A methionine on one of the target's strands offers a greasy landmark beside a short helical stretch of charged, polar and aliphatic side chains. The target is a DUF4174 domain-containing protein from Kordia, and the binder is a nanobody.

Target sequence: MRILCFLIAIVSAMTLQAQDFQNHQWKHRIIIVKGNDAERSSFLVQFHPTKQKELKERKIVIYAVGRTTTLINHADGENPIMFPDVKLPQKYAEMLEEDAVFEILLIGLDGGVKMRKTSTVTPQELYDKIDSMPMRRSELRKNE

Starting nanobody: EVQLVESGGGLVQAGGSLRLSCVASGITLENRLLAWYRQPPGNERDWVATIFRTEKFYADSVKGRFTVSRDNAKNTLYLQMNSLEPEDTATYYCWDIAGAIWGQGTLVTVSS

Predicted complex (target, then binder):
């Protein structure tokens, strides 16, 4: 009986953690980059781990969408946490333009699309957009 | 079909050196965003180094001691690790970040 209860608790905790890593509303700002391997690589190199502090402060997670999808969580640790081969949640997949070969989305804490581009953007352009949002300004006042 | 295979790990004394290799098949590593990550025993994976074209980036803890490189002719990513410390003990993984492909890892143990 004690062993069974322990095993049930372990399985339940693992299941909850797997579901929670893609629960983003009011927790994370989401960047989605869709494109071929070269396009995604050129975009992602701009957010290499030496940028972790800037990304974490803005609660950024990145979905890199190609043949498979990787989630890169910059928000919840001192280092990026990689989740390879995940499914892009349907609600975010529906936000992408069907005909676009390359696309970048920025999704705010409220789950709304705040920026859409079919050409690459710089980290500074994304940071400036995020920093202009009411929720981000509130975060900055709290940290003062 | 696409695989990354790490090798070159082992037991080494503190102050020693190792070179890790990551051989790719099914893809060409040229112009890819490639990284080394490590997982110390009982801990989460930590970023070590990244290479993209000619640009190289390092975690502060390894800067000056580790060098990442790529040999396009051999389709191989390398991590040269010098001045090894016991804190460098970990399983090391190579990773094609944009392609979402990672290897099985190679264990590095640094004894004091």
């Amino acid at each position: 009986m004690r062993i069974l209860c322990f095993l049930i608790a372990i399985v339940s905790a693992m299941t909850l953690q797997a579901q929670d890593f893609q629960n983003h509303q009011w927790k994370h700002r989401i960047i989605i980059v869709k494109g071929n391997d070269a396009e995604r690589s050129s975009f992602l190199v701009q957010f290499h781990p030496t940028k972790q502090k800037e990304l974490k402060e803005r609660k950024i997670v990145i979905y890199a969408v190609g043949r498979t999808t990787t989630l890169i969580n910059h928000a919840d640790g001192e280092n990026p946490i990689m989740f390879p081969d995940v499914k892009l949640p349907q609600k975010y997949a529906e936000m992408l333009e069907e005909d676009a070969v390359f696309e970048i989305l920025l999704i705010g804490l409220d789950g709304g699309v705040k920026m859409r581009k079919t050409s690459t953007v710089t980290p500074q352009e994304l940071y400036d957009k995020i920093d202009s949002m009411p929720m981000r300004r509130s975060e900055l006042r709290k940290n003062e | 079909e696409v695989q990354l295979v790490e090798s070159g790990g082992g037991l080494v004394q503190a102050g020693g050196s190792l070179r890790l290799s990551c051989v790719a098949s099914g893809i060409t590593l040229e112009n890819r965003l490639l990284a080394w990550y490590r997982q110390p025993p009982g801990n989460e994976r930590d970023w070590v180094a990244t290479i993209f074209r000619t640009e190289k980036f390092y975690a502060d803890s390894v800067k000056g001691r580790f060098t990442v490189s790529r040999d396009n002719a051999k389709n191989t990513l390398y991590l040269q690790m010098n001045s090894l410390e016991p804190e460098d003990t970990a399983t090391y993984y190579c990773w094609d970040i944009a392609g979402a492909i990672w290897g099985q890892g190679t264990l590095v143990t640094v004894s004091s």

Every structure and every shift in binding here is computed from modelled interfaces, and none is measured. Numbering runs sequentially along each chain rather than by an antibody scheme. Each round alters the template, meaning the best design so far.

At the start, the binder's CDR loops address the helical stretch, from target Asp37 to Val45. Binder Tyr37, Trp95 and Ile97 gather around target Met82, while binder Trp47 and Phe57 cover the target loop from His48 to Thr50.

## Round 1: position 33

The change p.Leu33Arg is predicted to be very harmful and is dropped. In CDR1, Leu33 rests against target Ser41, Leu44 and Val45, whereas the arginine variant cannot be placed reliably. A long, charged side chain probably suits this largely nonpolar patch poorly.

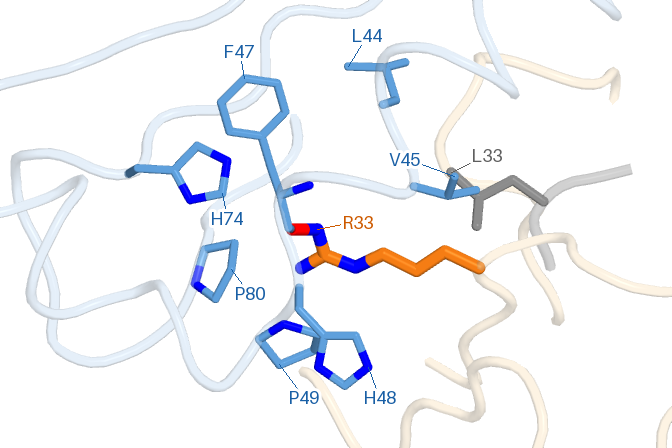
The change p.Leu33Arg near target Leu44, Val45 and His48, with the old side chain gray, the new one orange and target residues blue. Only one of the repeated predictions is pictured each time, with dashes for its possible hydrogen bonds; the text follows the consensus of the predictions, so the two can differ.

## Round 2: position 53

With p.Arg53Lys, predicted binding is about the same, and the template stays. This CDR2 arginine only grazes target Ser42, and lysine finds no lasting partner. The swap keeps the charge and seems to have little to disturb.

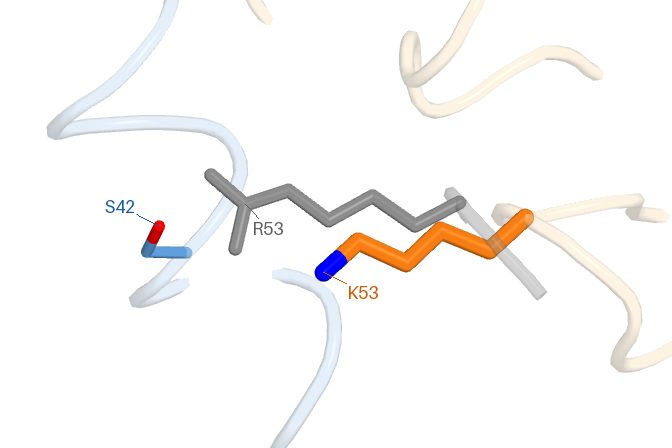
The change p.Arg53Lys beside target Ser42.

## Round 3: position 32

The change p.Arg32Phe is predicted to impair binding, so arginine remains. From CDR1, Arg32 forms a salt bridge with target Asp37. Phenylalanine cannot pair with that negative charge, which may explain why the variant's placement is uncertain.

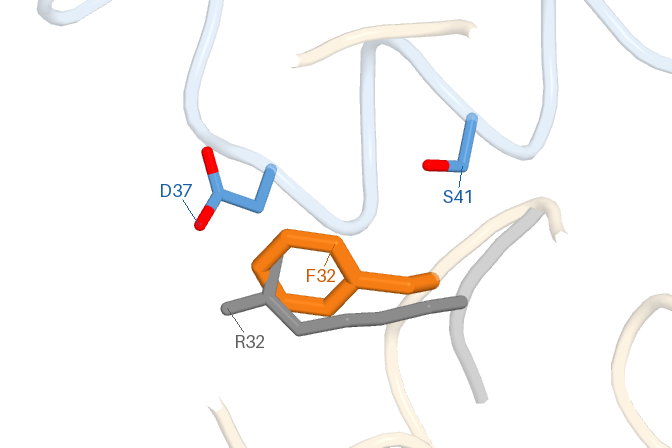
The change p.Arg32Phe with target Asp37 and Ser41.

## Round 4: position 57

The change p.Phe57Tyr is predicted to be harmless, but brings no gain and is not kept. Either ring lies against target His48, so the added hydroxyl appears tolerated. Binder Trp102 loses its contact with target Pro84 at no evident net cost.

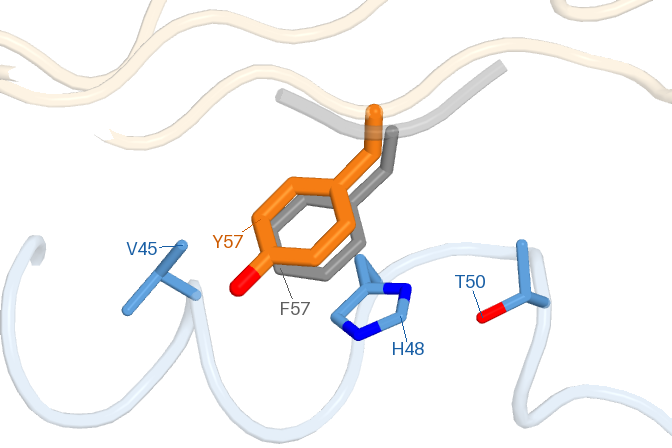
The change p.Phe57Tyr with target Val45, His48 and Thr50.

## Round 5: position 52

Predicted binding is weaker with p.Phe52Leu, which is set aside. The CDR2 phenylalanine spreads over target Ser41, Ser42 and Val45, and no dependable arrangement emerges with leucine. Hydrophobicity alone may not replace a broad, flat ring on this helix.

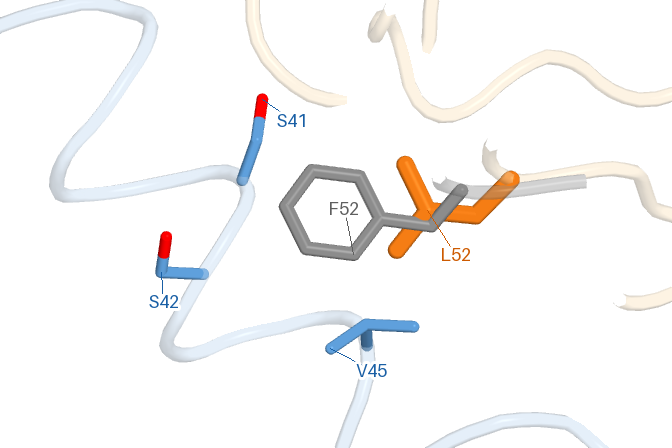
The change p.Phe52Leu beside target Ser41, Ser42 and Val45.

## Round 6: position 33

The change p.Leu33Phe is predicted to diminish binding and is discarded. Leucine's fit against target Ser41, Leu44 and Val45 gives way to an uncertain complex. Since phenylalanine is also nonpolar, bulk is the likely problem, one it shares with arginine.

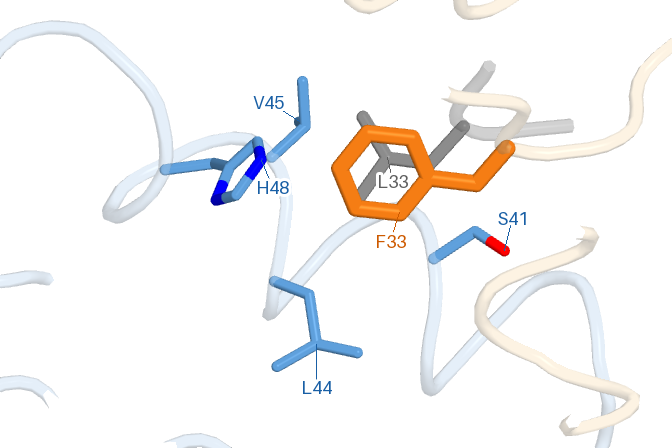
The change p.Leu33Phe among target Ser41, Leu44, Val45 and His48.

## Round 7: position 100

The change p.Ala100Leu is predicted to be harmful, leaving the template as it is. In CDR3, Ala100 merely brushes target Thr68, Thr70 and Asp85. With leucine the binding mode is unclear, perhaps because this polar edge cannot accommodate a larger greasy group.

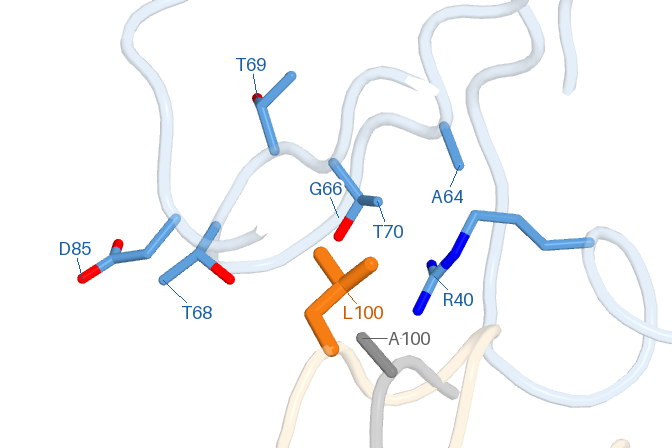
The change p.Ala100Leu near target Thr68, Thr70 and Asp85.

## Round 8: positions 98 and 100

Together, p.Ala98Gly and p.Ala100Gly are predicted to improve binding, and both enter the template. Binder residue 98 keeps its backbone hydrogen bond to target Arg40 but gives up packing against Arg40 and Ser41. Binder Gly100 still skims target Thr68 and Thr70, now with Pro84 instead of Asp85. Glycines may let CDR3 bend more comfortably, though this round cannot divide the credit.

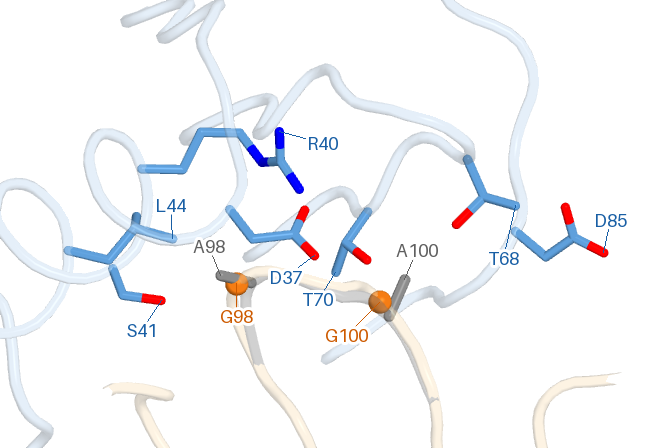
The changes p.Ala98Gly and p.Ala100Gly with target Arg40, Ser41, Thr68 and Thr70.

## Round 9: position 99

With p.Gly99Leu, predicted binding is weaker, so glycine stays. Binder Gly99 lies just within reach of target Asp37, Arg40 and Thr68, and the leucine variant has no trustworthy placement. A side chain here may crowd the loop or restrict its shape.

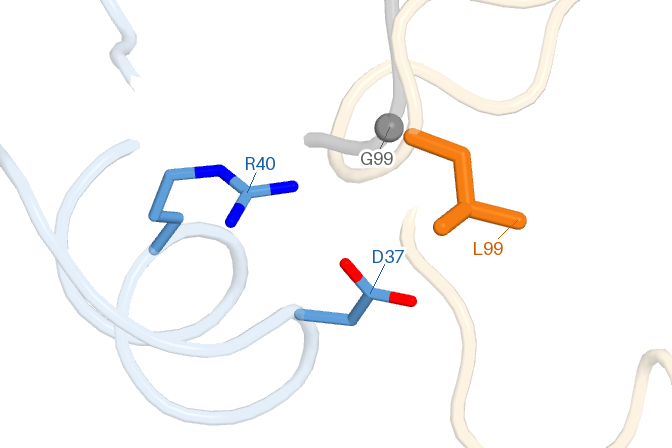
The change p.Gly99Leu near target Asp37 and Arg40.

## Round 10: position 33

The change p.Leu33Ala is predicted to boost binding greatly and joins the template. Alanine lets go of target Leu44, still touches Ser41 and Val45, and adds a backbone hydrogen bond to Ser41.

The whole nanobody shifts. Its framework residues Val2, Glu44 and Arg45 now meet target Arg67, Ile81 and Met82, respectively, while binder Trp95 leaves target Pro84 and binder Ile97 leaves target Met82. Leucine may have been propping the binder away from a better overall fit.

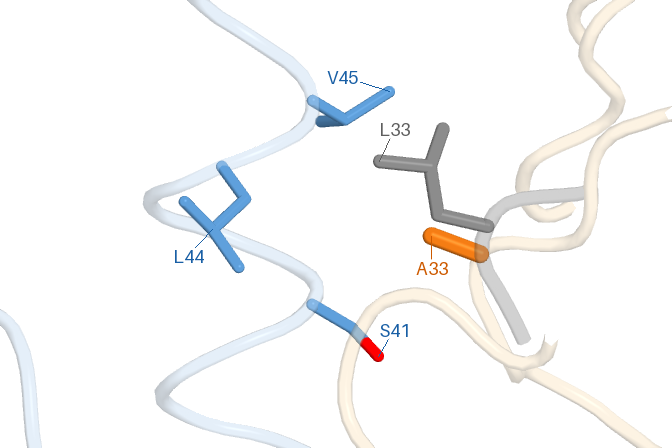
The change p.Leu33Ala against target Ser41, Leu44 and Val45.

## Round 11: positions 33 and 52

The pair p.Ala33Leu and p.Phe52Tyr is predicted to impair binding and is not adopted. Leucine regains target Leu44 but loses the hydrogen bond to Ser41, and tyrosine covers target Ser41 and Val45 instead of Ser42 and Val45. The framework contacts with target Arg67 and Ile81 disappear, partly undoing the previous round.

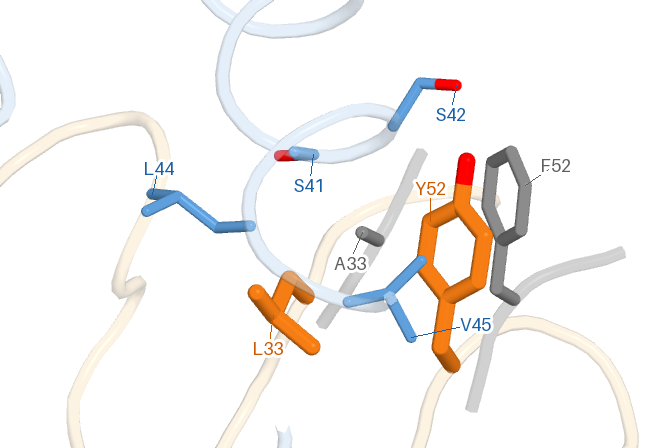
The changes p.Ala33Leu and p.Phe52Tyr with target Ser41, Ser42, Leu44 and Val45.

## Round 12: positions 32 and 98

Combining p.Arg32Phe with p.Gly98Thr is predicted to be very harmful, and neither is kept. Phenylalanine touches target Asp37 without the salt bridge. Threonine presses on target Arg40 and Ser41, and its backbone hydrogen bond goes to target Thr70 instead of Arg40. The binder moves, shedding framework contacts with target Arg67, Ile81 and Met82. Either change could contribute.

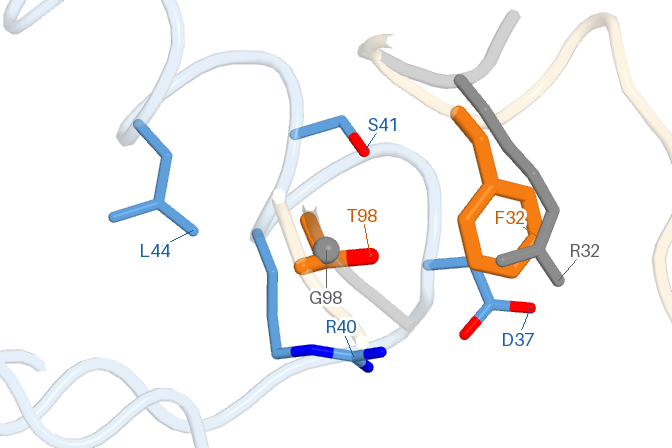
The changes p.Gly98Thr and p.Arg32Phe near target Asp37, Arg40 and Ser41, with the old binder overlaid on the new pose.

## Round 13: position 98

Predicted binding is far weaker with p.Gly98Ala, so the template holds. Alanine leans on target Arg40 and Ser41, and the hydrogen bond to Arg40 is lost. The binder shifts, and its Val2, Glu44 and Arg45 lose their partners. Alanine allowed that bond in the starting design, so the methyl group seems to conflict with the newer orientation in particular.

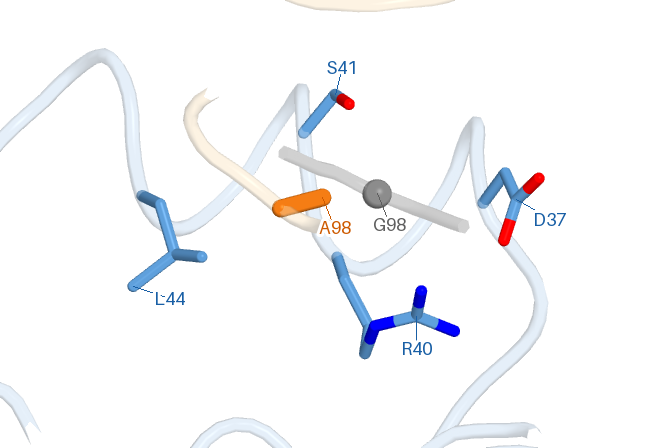
The change p.Gly98Ala beside target Arg40 and Ser41.

## Round 14: positions 52 and 98

Jointly, p.Phe52Leu and p.Gly98Asp are predicted to diminish binding sharply and are dropped. The template has a ring on target Ser42 and Val45 and a backbone bond to target Arg40, but the variant cannot be positioned with confidence. Despite the nearby arginine, aspartate may simply lack room, though its effect cannot be separated from losing the ring.

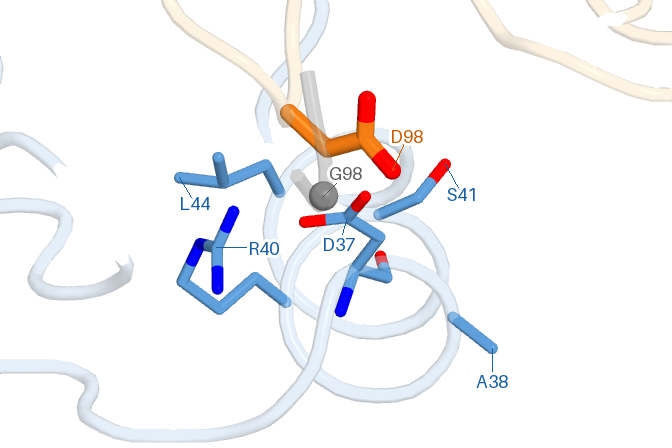
The change p.Gly98Asp among target Asp37, Arg40 and Ser41.

## Round 15: position 99

The change p.Gly99Ser is predicted to be harmful and is left out. Serine keeps glycine's backbone pairing with target Arg67, packs against it, and adds a backbone bond with target Thr68. However, binder Gly100 loses its own pairing with that threonine, and the bond to target Ser41 passes from binder Ala33 to Gly98. The new bonds apparently come at the expense of existing ones.

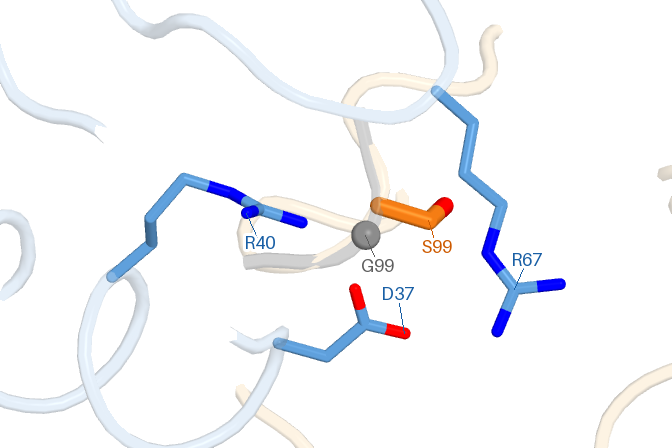
The change p.Gly99Ser with target Asp37, Arg40 and Arg67.

## Round 16: position 52

Alone, p.Phe52Tyr is predicted to be harmless, with no gain to carry forward. Both rings sit on target Ser42 and Val45. This points to the restored binder Leu33 as the likely liability in round 11.

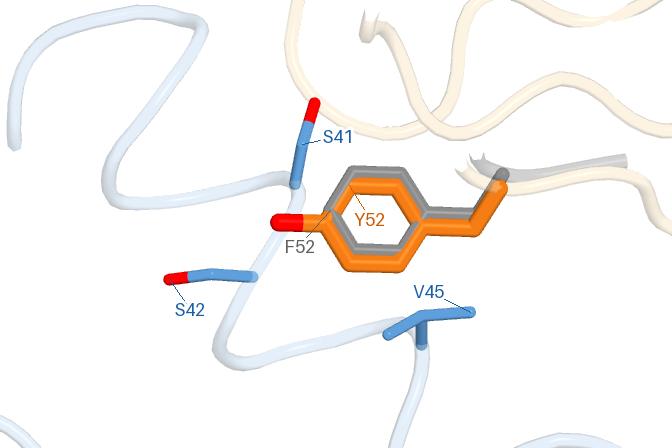
The change p.Phe52Tyr against target Ser41, Ser42 and Val45.

## Round 17: position 97

The change p.Ile97Leu is predicted to impair binding and is not retained. Both isomers reach from CDR3 to target Leu44, so the contacts do not explain the difference.

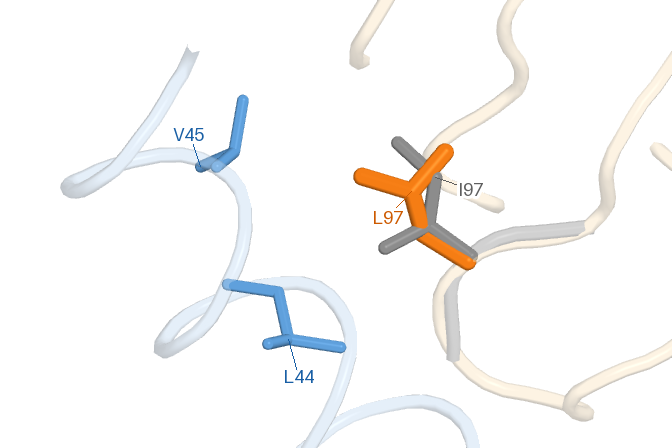
The change p.Ile97Leu beside target Leu44 and Val45.

## Round 18: position 97

The change p.Ile97Met is predicted to be helpful and enters the template. The partner is again target Leu44, so contacts alone give no reason. Unbranched, flexible methionine may settle against it more easily than either branched side chain.

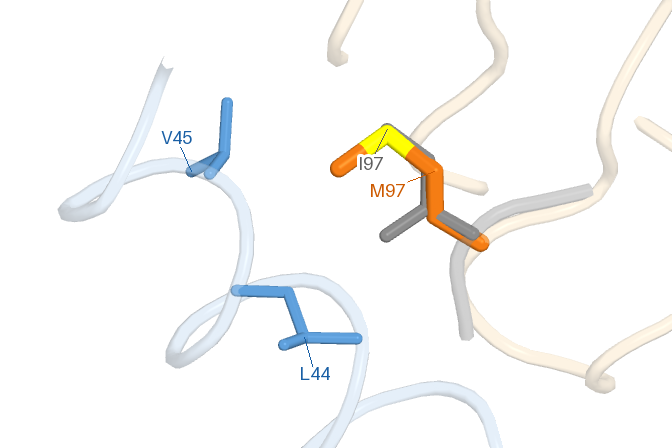
The change p.Ile97Met beside target Leu44 and Val45.

## The resulting design

The best design carries p.Leu33Ala, p.Ile97Met, p.Ala98Gly and p.Ala100Gly. Its predicted binding is far stronger than the starting nanobody's, and its interface is modelled with confidence.

Final nanobody: EVQLVESGGGLVQAGGSLRLSCVASGITLENRALAWYRQPPGNERDWVATIFRTEKFYADSVKGRFTVSRDNAKNTLYLQMNSLEPEDTATYYCWDMGGGIWGQGTLVTVSS

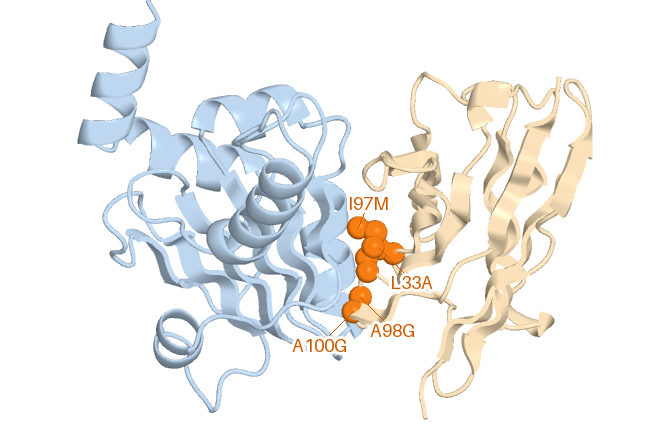
The whole final complex, with the target pale blue, the binder pale orange and side chains that differ from the start as orange spheres.

## What this target wants

Along the target helix, the predictions favor a binder with a small alanine at 33 against Ser41, an aromatic ring at 52 over Ser42 and Val45, methionine at 97 on Leu44, and arginine at 32 paired with Asp37. They also favor glycines at binder positions 98, 99 and 100, whose backbones bond to target Arg40, Arg67 and Thr68, respectively.

Binder Tyr37, Arg45, Trp95 and Trp102 surround target Met82, and binder Trp47 covers target Pro49 and Thr50, though no alternatives to these are tested. Either phenylalanine or tyrosine at binder position 57 suits target His48.

In the binder, the predictions argue against bulk or positive charge at 33, side chains at 98 and 99, phenylalanine at 32, and leucine at 52, 97 or 100. They favor keeping the large anchoring residues while leaving room for the backbone to approach the target.